# Side-chain replacements in an antibody Fv against a plasmid stabilization protein

An arginine projected from a helix of the target, a bacterial plasmid stabilization protein, and met both chains of the starting antibody Fv. Structures and outcomes alike are computational: a prediction, not an assay, decided each verdict.

Target sequence: MAKIKWSPQSLEDIEAIANFITRDSSYYARMFTIKVFEAVDRLELFPESGRVVPELNRKEIREVIIGNYRIIYRIRDDLVEILTVYHTSRLLDVNEIKNLL

Starting design: VH: QVQLVQSGAEVKKPGASVKVSCKAFGYTFTRSYIHWVRQAPGQGLEWVGWIAPSPNATNYAQKFQGRVTMTRDTSISTAYMELSRLRSDDTAVYYCARELIYSPGDVIWGQGTMVTVSS VL: DIQMTQSPSSVSASVGDRVTIACRASESVRIFLNWYQQRPGKAPQLLIYAASNLASGVPSRFSGSGSGTDFTLTINSLQPEDFATYYCQQFRGRLWTFGGGTKLEIK

Co-folded model of the target and the binder:
Amino acid sequence: MAKIKWSPQSLEDIEAIANFITRDSSYYARMFTIKVFEAVDRLELFPESGRVVPELNRKEIREVIIGNYRIIYRIRDDLVEILTVYHTSRLLDVNEIKNLL
Amino acid sequence: QVQLVQSGAEVKKPGASVKVSCKAFGYTFTRSYIHWVRQAPGQGLEWVGWIAPSPNATNYAQKFQGRVTMTRDTSISTAYMELSRLRSDDTAVYYCARELIYSPGDVIWGQGTMVTVSS
Amino acid sequence: DIQMTQSPSSVSASVGDRVTIACRASESVRIFLNWYQQRPGKAPQLLIYAASNLASGVPSRFSGSGSGTDFTLTINSLQPEDFATYYCQQFRGRLWTFGGGTKLEIK
Repeated sequence: MAKIKWSPQSLEDIEAIANFITRDSSYYARMFTIKVFEAVDRLELFPESGRVVPELNRKEIREVIIGNYRIIYRIRDDLVEILTVYHTSRLLDVNEIKNLL
Repeated sequence: QVQLVQSGAEVKKPGASVKVSCKAFGYTFTRSYIHWVRQAPGQGLEWVGWIAPSPNATNYAQKFQGRVTMTRDTSISTAYMELSRLRSDDTAVYYCARELIYSPGDVIWGQGTMVTVSS
Repeated sequence: DIQMTQSPSSVSASVGDRVTIACRASESVRIFLNWYQQRPGKAPQLLIYAASNLASGVPSRFSGSGSGTDFTLTINSLQPEDFATYYCQQFRGRLWTFGGGTKLEIK
């Protein structure tokens, strides 16, 4: 069973997204945060369940998709590190991901 | 060392209003919902409502619609609950509780504020 | 609204006993259920979050299980400080709802 670690960037990303959604609906902002929590909680049991991030093609760097957002994480031994939460319409900056490693 | 510190006990007459404060320490106030929950003497827990971290959207239990107002002042990390047109059955301990937006269910409680409504 | 039903409403037990407390939701809350401990004269404290996760500083004799509509709190080897009231609470919906509570008393 893997342990979950949230990077500072991932927390800032979740906060920014939730605040943006709250402008239209505090209910949908809450549902977003609940869906993110539920998806990440599954990674404790199934750390390899996310697909390899195609832009990086590194077996240990994976993603799960929630709505229009990519949850990008890294597997290290028994640790799952949540690196960033990223909108699906934006181009992934490979160098920014490497700086989070 | 996250902490919520509430204002002191209040004694009110029927028909009055009460405003309870809840000051947050040790975390980023803008990253949480603030819930209010009350407990009448010898009774269970009753949810009153919440205020969202931004833009201060509120959600109240139907029982309290029209009588409760929840606000917050981010400059002093303080949330408020005001209950108007008080009745004797509003006598309760009123708790504030923080829930993190990125970790739903991660709840920390204030110490409670006793509000007594009596003629 | 999602209604939460706890059973039993009270239980009498001795130090060292194993106690189980049940909580049932009127519709699925998936894993979004908390357990709280409230000692006399004190605020509630988070005991178990998201059905089965121990809150920080909670002894391992406490465990939570279940998902959907049926949940259980288990206390193994009851200690003197565990005599308190226990509440379940759902947080899936727009609002919180609490169970009616289970008072755990010394026999």

Numbering is sequential along each chain. Binder residues carry H: or L: for the heavy or light chain, and target residues have no prefix.

That arginine, R30, formed a salt bridge with H:E99 and a hydrogen bond with the backbone of L:F91. Nearby, H:P104 and L:F32 covered the hydrophobic pair I34 and F37. Each variant was built on, and compared with, the best design so far, called the baseline.

## 1. H:Y33W and L:G93N

Swapped into the baseline, H:Y33W and L:G93N impaired predicted binding. H:Y33 in CDR-H1 had only grazed S26, A29 and R30, while L:G93 in CDR-L3 just reached R30. Enlarging both may have crowded the arginine, but the variant could not be placed reliably, and neither replacement can be blamed alone.

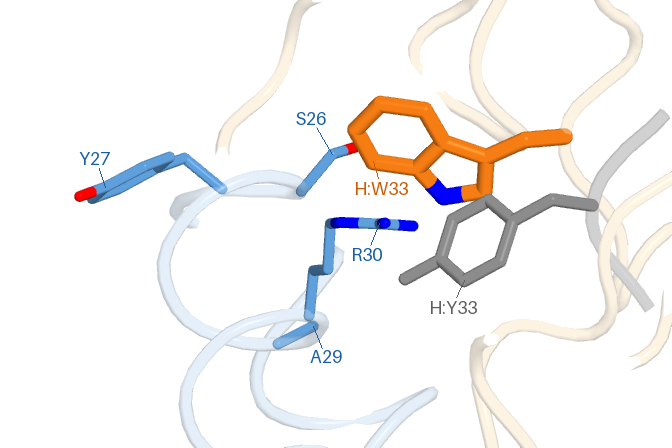
H:Y33W beside S26, Y27, A29 and R30, with the old side chain gray, the new one orange and target residues blue. Only one of the repeated predictions is pictured each time, with dashes for its possible hydrogen bonds; only those that persist from model to model count as bonds in the text.

## 2. H:A57S

For H:A57S, the prediction was essentially no change in affinity. This CDR-H2 alanine brushed S26, and serine brushed both T22 and S26 without finding a hydrogen bond for its hydroxyl. Some CDR-H3 packing on I14 and T33 slipped at no evident cost, and the baseline stayed.

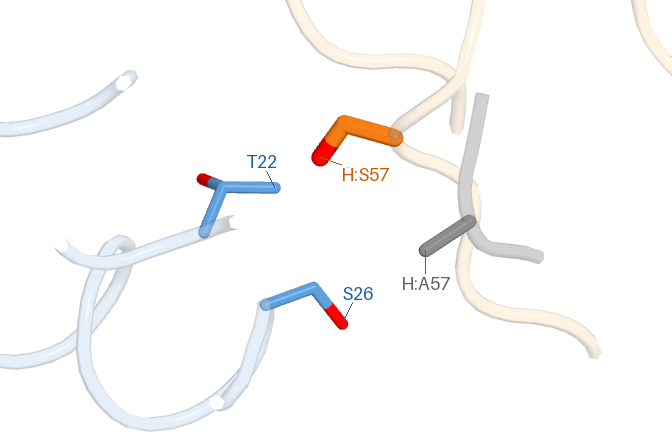
H:A57S near T22 and S26.

## 3. H:P55R and L:A50I

Bearing H:P55R and L:A50I, the binder was predicted to bind less strongly. The CDR-H2 proline had rested against T22, and the CDR-L2 alanine against F37. Both compact residues became bulkier, so a poor steric fit is plausible, although no dependable model of the complex emerged to show it.

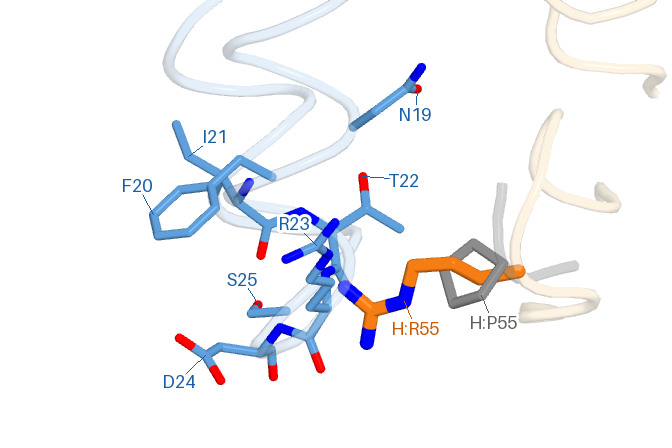
H:P55R laid onto the earlier design's pose, beside the target stretch from N19 to S25.

## 4. L:F32D and L:R94V

With L:F32D and L:R94V, the modelled hold on the target loosened. L:F32 in CDR-L1 had lain across I34, F37 and E38, and L:R94 in CDR-L3 against Y27. The new arrangement was uncertain. Aspartate would seem ill suited to a hydrophobic patch bordered by a glutamate, but the shorter valine may also have lost touch with Y27.

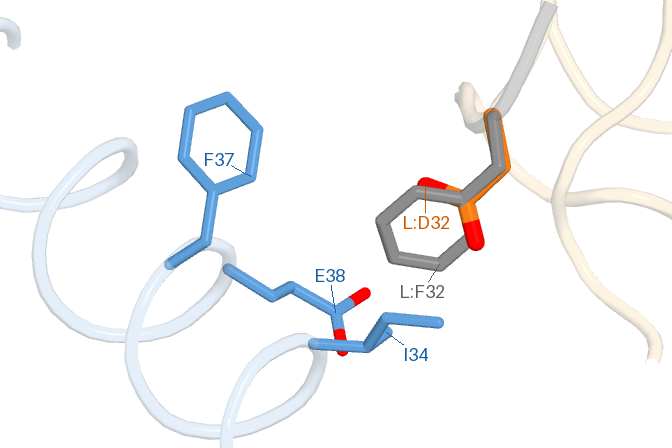
L:F32D laid onto the earlier design's pose, with I34, F37 and E38.

## 5. L:R30K

L:R30K neither helped nor hurt predicted binding appreciably. This CDR-L1 arginine had packed against E38 and formed a salt bridge with it, while sitting close to the like charge of R42. Lysine only skimmed E38. Losing an attraction and a repulsion together may have balanced out, and the baseline kept its arginine.

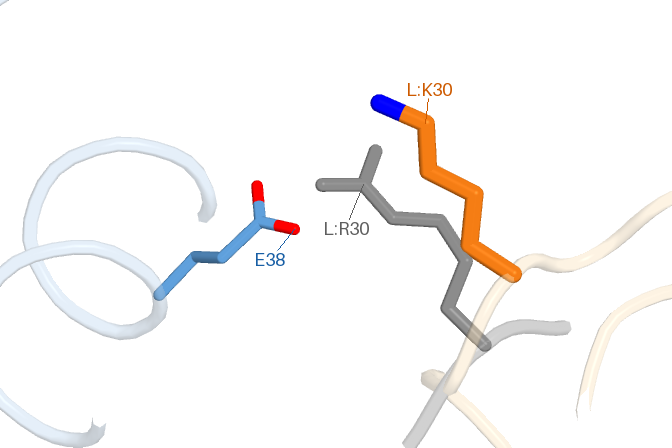
L:R30K next to E38.

## 6. H:Y102I

Introduced into the baseline, H:Y102I left predicted binding about the same. Isoleucine at this CDR-H3 position leaned on L11 and I14 just as tyrosine had, suggesting that hydrophobic bulk sufficed without the ring or hydroxyl. The replacement was not carried forward.

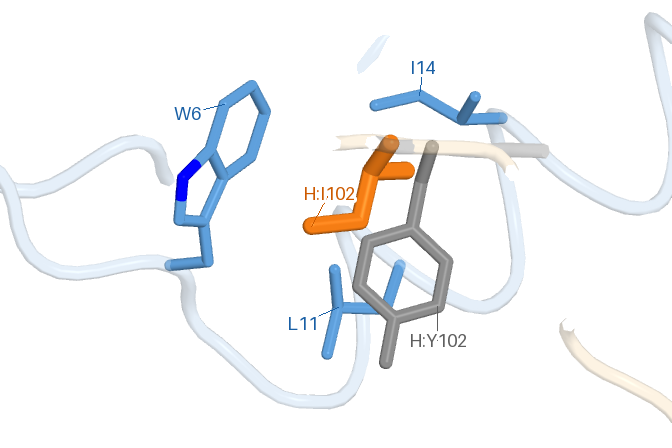
H:Y102I with W6, L11 and I14.

## 7. H:R31H

For H:R31H, the predicted outcome was a large gain of affinity. The CDR-H1 arginine had formed a salt bridge with E15, whereas histidine packed against N19 and hydrogen-bonded to it. The binder also shifted: H:Y33 settled on S26, the H:S54 backbone bonded to that serine, and H:I101 met T22, while H:P55 and L:A50 gave up their packing on T22 and F37, respectively.

A compact ring that can donate or accept a hydrogen bond suits an asparagine amide, and the shorter side chain may have let the heavy chain seat better. This variant became the baseline.

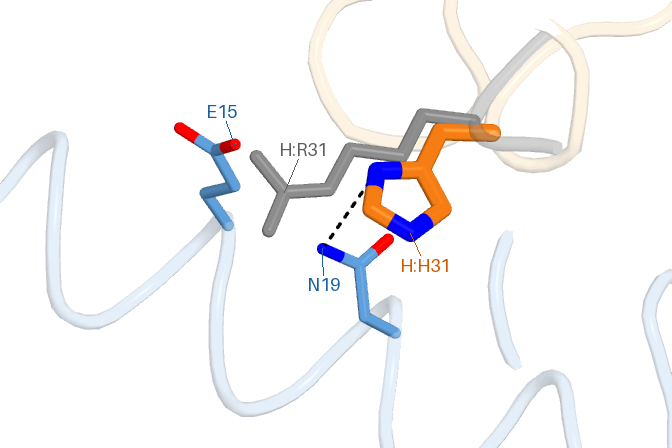
H:R31H with E15 and N19, the old binder laid onto the new pose.

## 8. H:P53N and L:I31R

Carrying H:P53N and L:I31R, the binder was expected to bind less strongly. In CDR-L1, arginine preserved the isoleucine's packing on D41 and added salt bridges to D41 and E44. In CDR-H2, however, proline had pressed on T22 and S26, and asparagine scarcely reached T22. H:S54 lost a backbone hydrogen bond to S26, and H:I101 its packing on T22 and S26. Those losses may have outweighed the new charge pairs, though the replacements were not tested apart.

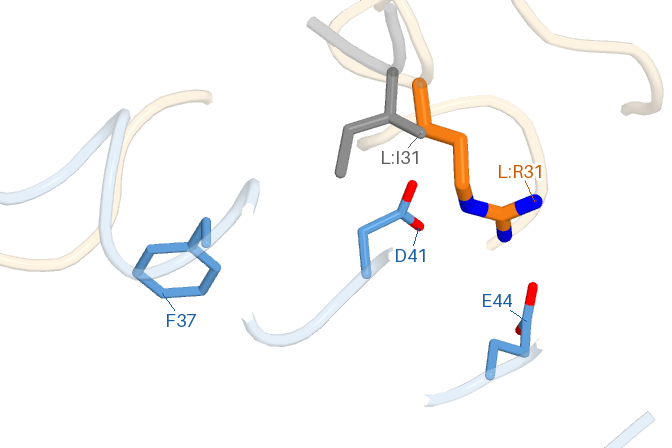
L:I31R with F37, D41 and E44.

## 9. L:I31K and L:F32M

With L:I31K and L:F32M, the computed grip loosened greatly. These neighbours had together covered I34, F37, E38 and D41, and no trustworthy placement was found for their successors. Lysine ought to tolerate the acidic surroundings, which casts some suspicion on trading a flat ring for flexible methionine, but either change could have contributed.

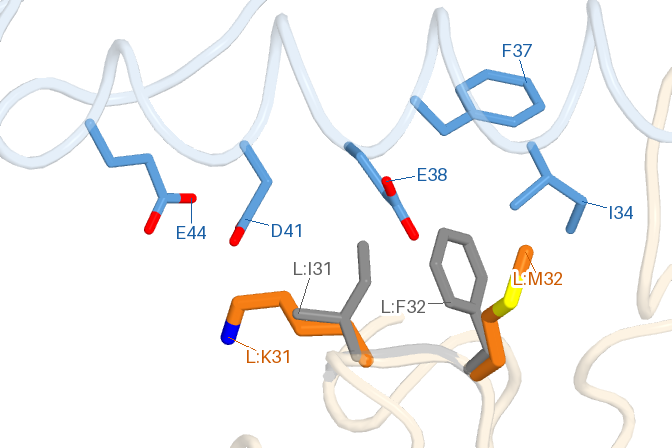
L:F32M and L:I31K laid onto the earlier design's pose, with I34, F37, E38, D41 and E44.

## 10. L:R92Y

Evaluated alone, L:R92Y hurt predicted binding. The CDR-L3 arginine had formed a salt bridge with E38, while tyrosine lay against M31 instead. The binder moved, gaining heavy-chain contacts with A18, N19 and S26 but losing the packing of H:H31 on N19 and the hold of H:Y33 on S26. The charge pair probably helped to set the orientation of the whole Fv.

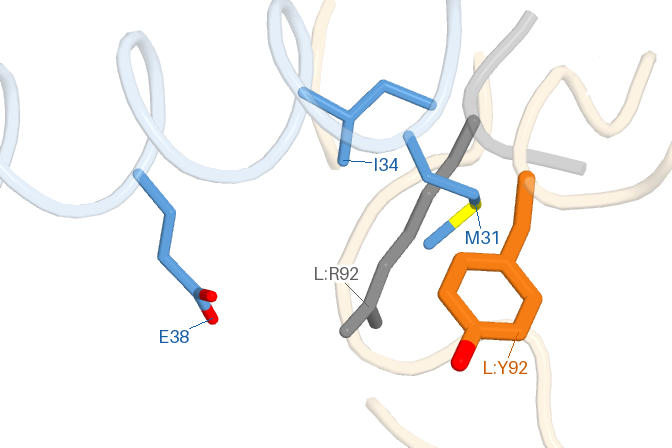
L:R92Y among M31, I34 and E38.

## 11. H:Y33F and H:S54N

Placed in the baseline together, H:Y33F and H:S54N boosted predicted binding. Phenylalanine surrendered the tyrosine's hydrogen bond to the S26 backbone but kept the ring against S26 and R30. In CDR-H2, asparagine retained the serine's main-chain bonds to S26 and added hydrogen bonds to the backbone of T22 and R23.

Carbonyls at the end of a helix often lack partners, so the amide offers an attractive explanation, though its contribution was not isolated. Both replacements were carried forward.

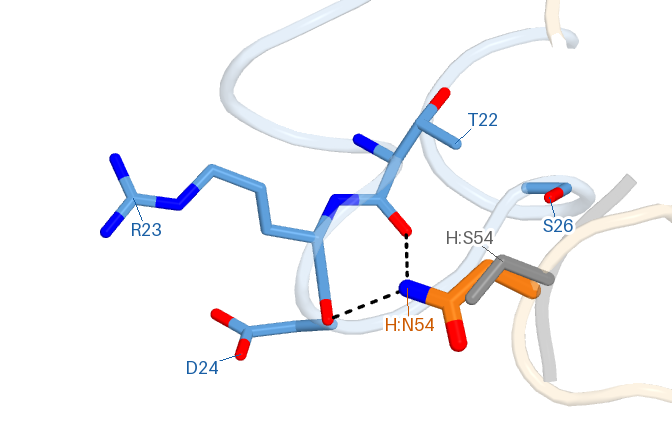
H:S54N with T22, R23, D24 and S26.

## 12. H:P53M and L:F91Y

For H:P53M with L:F91Y, the prediction was a gain of affinity. Methionine touched S26 more lightly than proline had, and the CDR-L3 tyrosine kept the backbone hydrogen bond to R30 while losing the phenylalanine's packing on I34. These local contacts do not explain the gain. CDR-H3 did adjust, with H:E99 packing on R30 in place of H:I101 and H:P104, and H:I101 meeting A18 and T22. Both replacements entered the baseline.

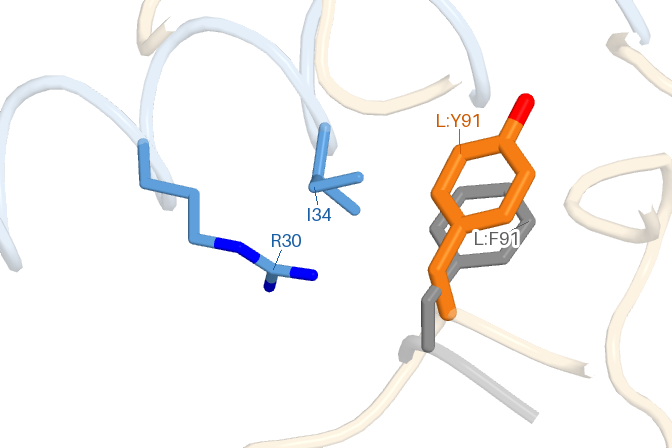
L:F91Y beside R30 and I34.

## 13. H:F33E and H:I101R

Bearing H:F33E and H:I101R, the binder was predicted to bind far less strongly. The phenylalanine had nestled against S26, Y27 and R30, and the isoleucine against A18, T22 and A29, with its backbone bonded to T33. The variant had no convincing binding mode. Charged groups are costly to bury, and both probably made poor substitutes for nonpolar packing.

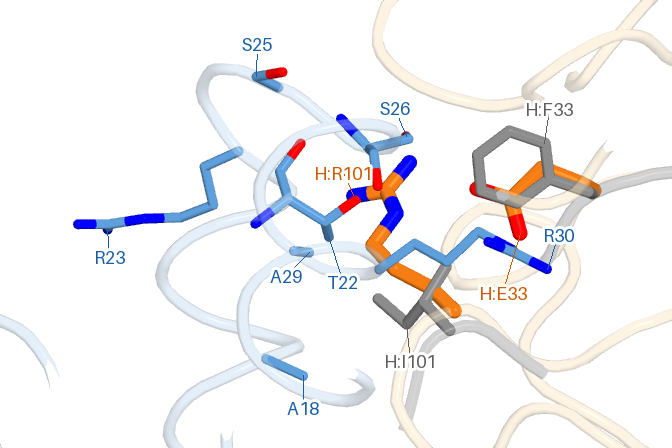
H:I101R and H:F33E laid onto the earlier design's pose, with A18, T22, S26, A29 and R30.

## 14. H:P55N and L:R92P

With H:P55N and L:R92P, the modelled hold weakened sharply. H:P55 had only skirted D24 and S25, and asparagine found no consistent partner. L:P92 lost the salt bridge to E38 and made just glancing contact with R30, M31 and I34. H:F33 and H:W50 also came off Y27. This fits the reading of L:R92Y, although removing one proline and introducing another could have disturbed either loop.

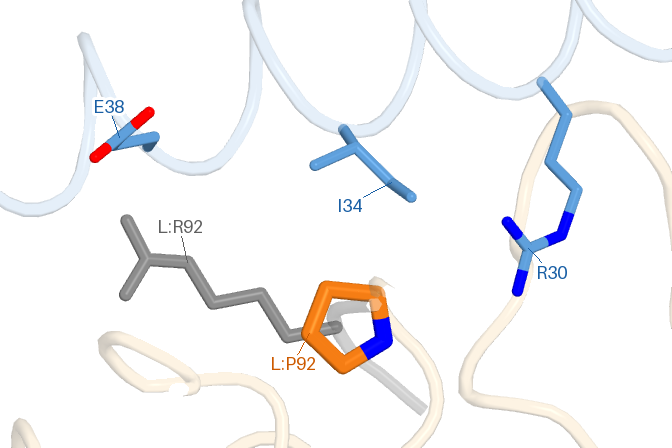
L:R92P with R30, I34 and E38.

## 15. H:E99D and L:R30S

Evaluated as a pair, H:E99D and L:R30S hurt predicted binding severely. In the baseline, H:E99 packed against the target's R30 and formed a salt bridge with it, while L:R30 now paired with D41. Aspartate keeps the charge but shortens the reach, and serine has no charge to offer. Both bridges may have failed, but the complex was too uncertain to tell.

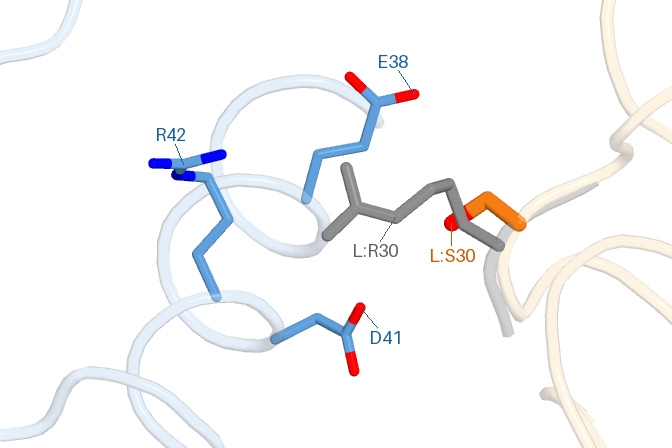
L:R30S laid onto the earlier design's pose, with E38, D41 and R42.

## What the target wants from a binder

The best design was variant 12, which carried H:R31H, H:Y33F, H:P53M, H:S54N and L:F91Y. It was predicted to bind far better than the start, with a confidently modelled interface.

Final design: VH: QVQLVQSGAEVKKPGASVKVSCKAFGYTFTHSFIHWVRQAPGQGLEWVGWIAMNPNATNYAQKFQGRVTMTRDTSISTAYMELSRLRSDDTAVYYCARELIYSPGDVIWGQGTMVTVSS VL: DIQMTQSPSSVSASVGDRVTIACRASESVRIFLNWYQQRPGKAPQLLIYAASNLASGVPSRFSGSGSGTDFTLTINSLQPEDFATYYCQQYRGRLWTFGGGTKLEIK

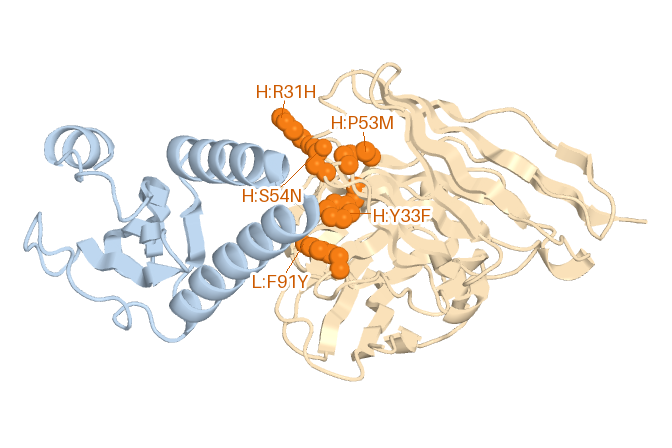
The whole final complex, with the target pale blue, the binder pale orange and side chains that differ from the start as orange spheres.

Along the stretch from N19 to S26, the predictions favor compact hydrogen-bonding side chains. The clearest case was H:H31 against N19, the only gain traced to a single replacement. H:N54 bonded to the target backbone nearby, but like H:F33, H:M53 and L:Y91, it was supported only as part of a pair.

Around the target's R30, they favor an aromatic ring at H:33 and a glutamate at H:99, with backbone hydrogen bonds from L:Y91 and L:G93. Nonpolar packing flanked this centre, with H:I101 on A18, T22 and A29, H:P104 on T33 and I34, and L:F32 on I34 and F37. At the acidic edge, they favor arginine at L:92 facing E38 and, less certainly, at L:30 facing D41.

H:57 and H:102 each tolerated a replacement in the starting design. The changes to avoid, judged mostly from paired replacements, are putting charge at H:33, H:101 or L:32, shortening H:E99 and removing L:R92. Extra salt bridges were no guarantee of better predicted binding, and the largest gain came from a replacement that gave one up.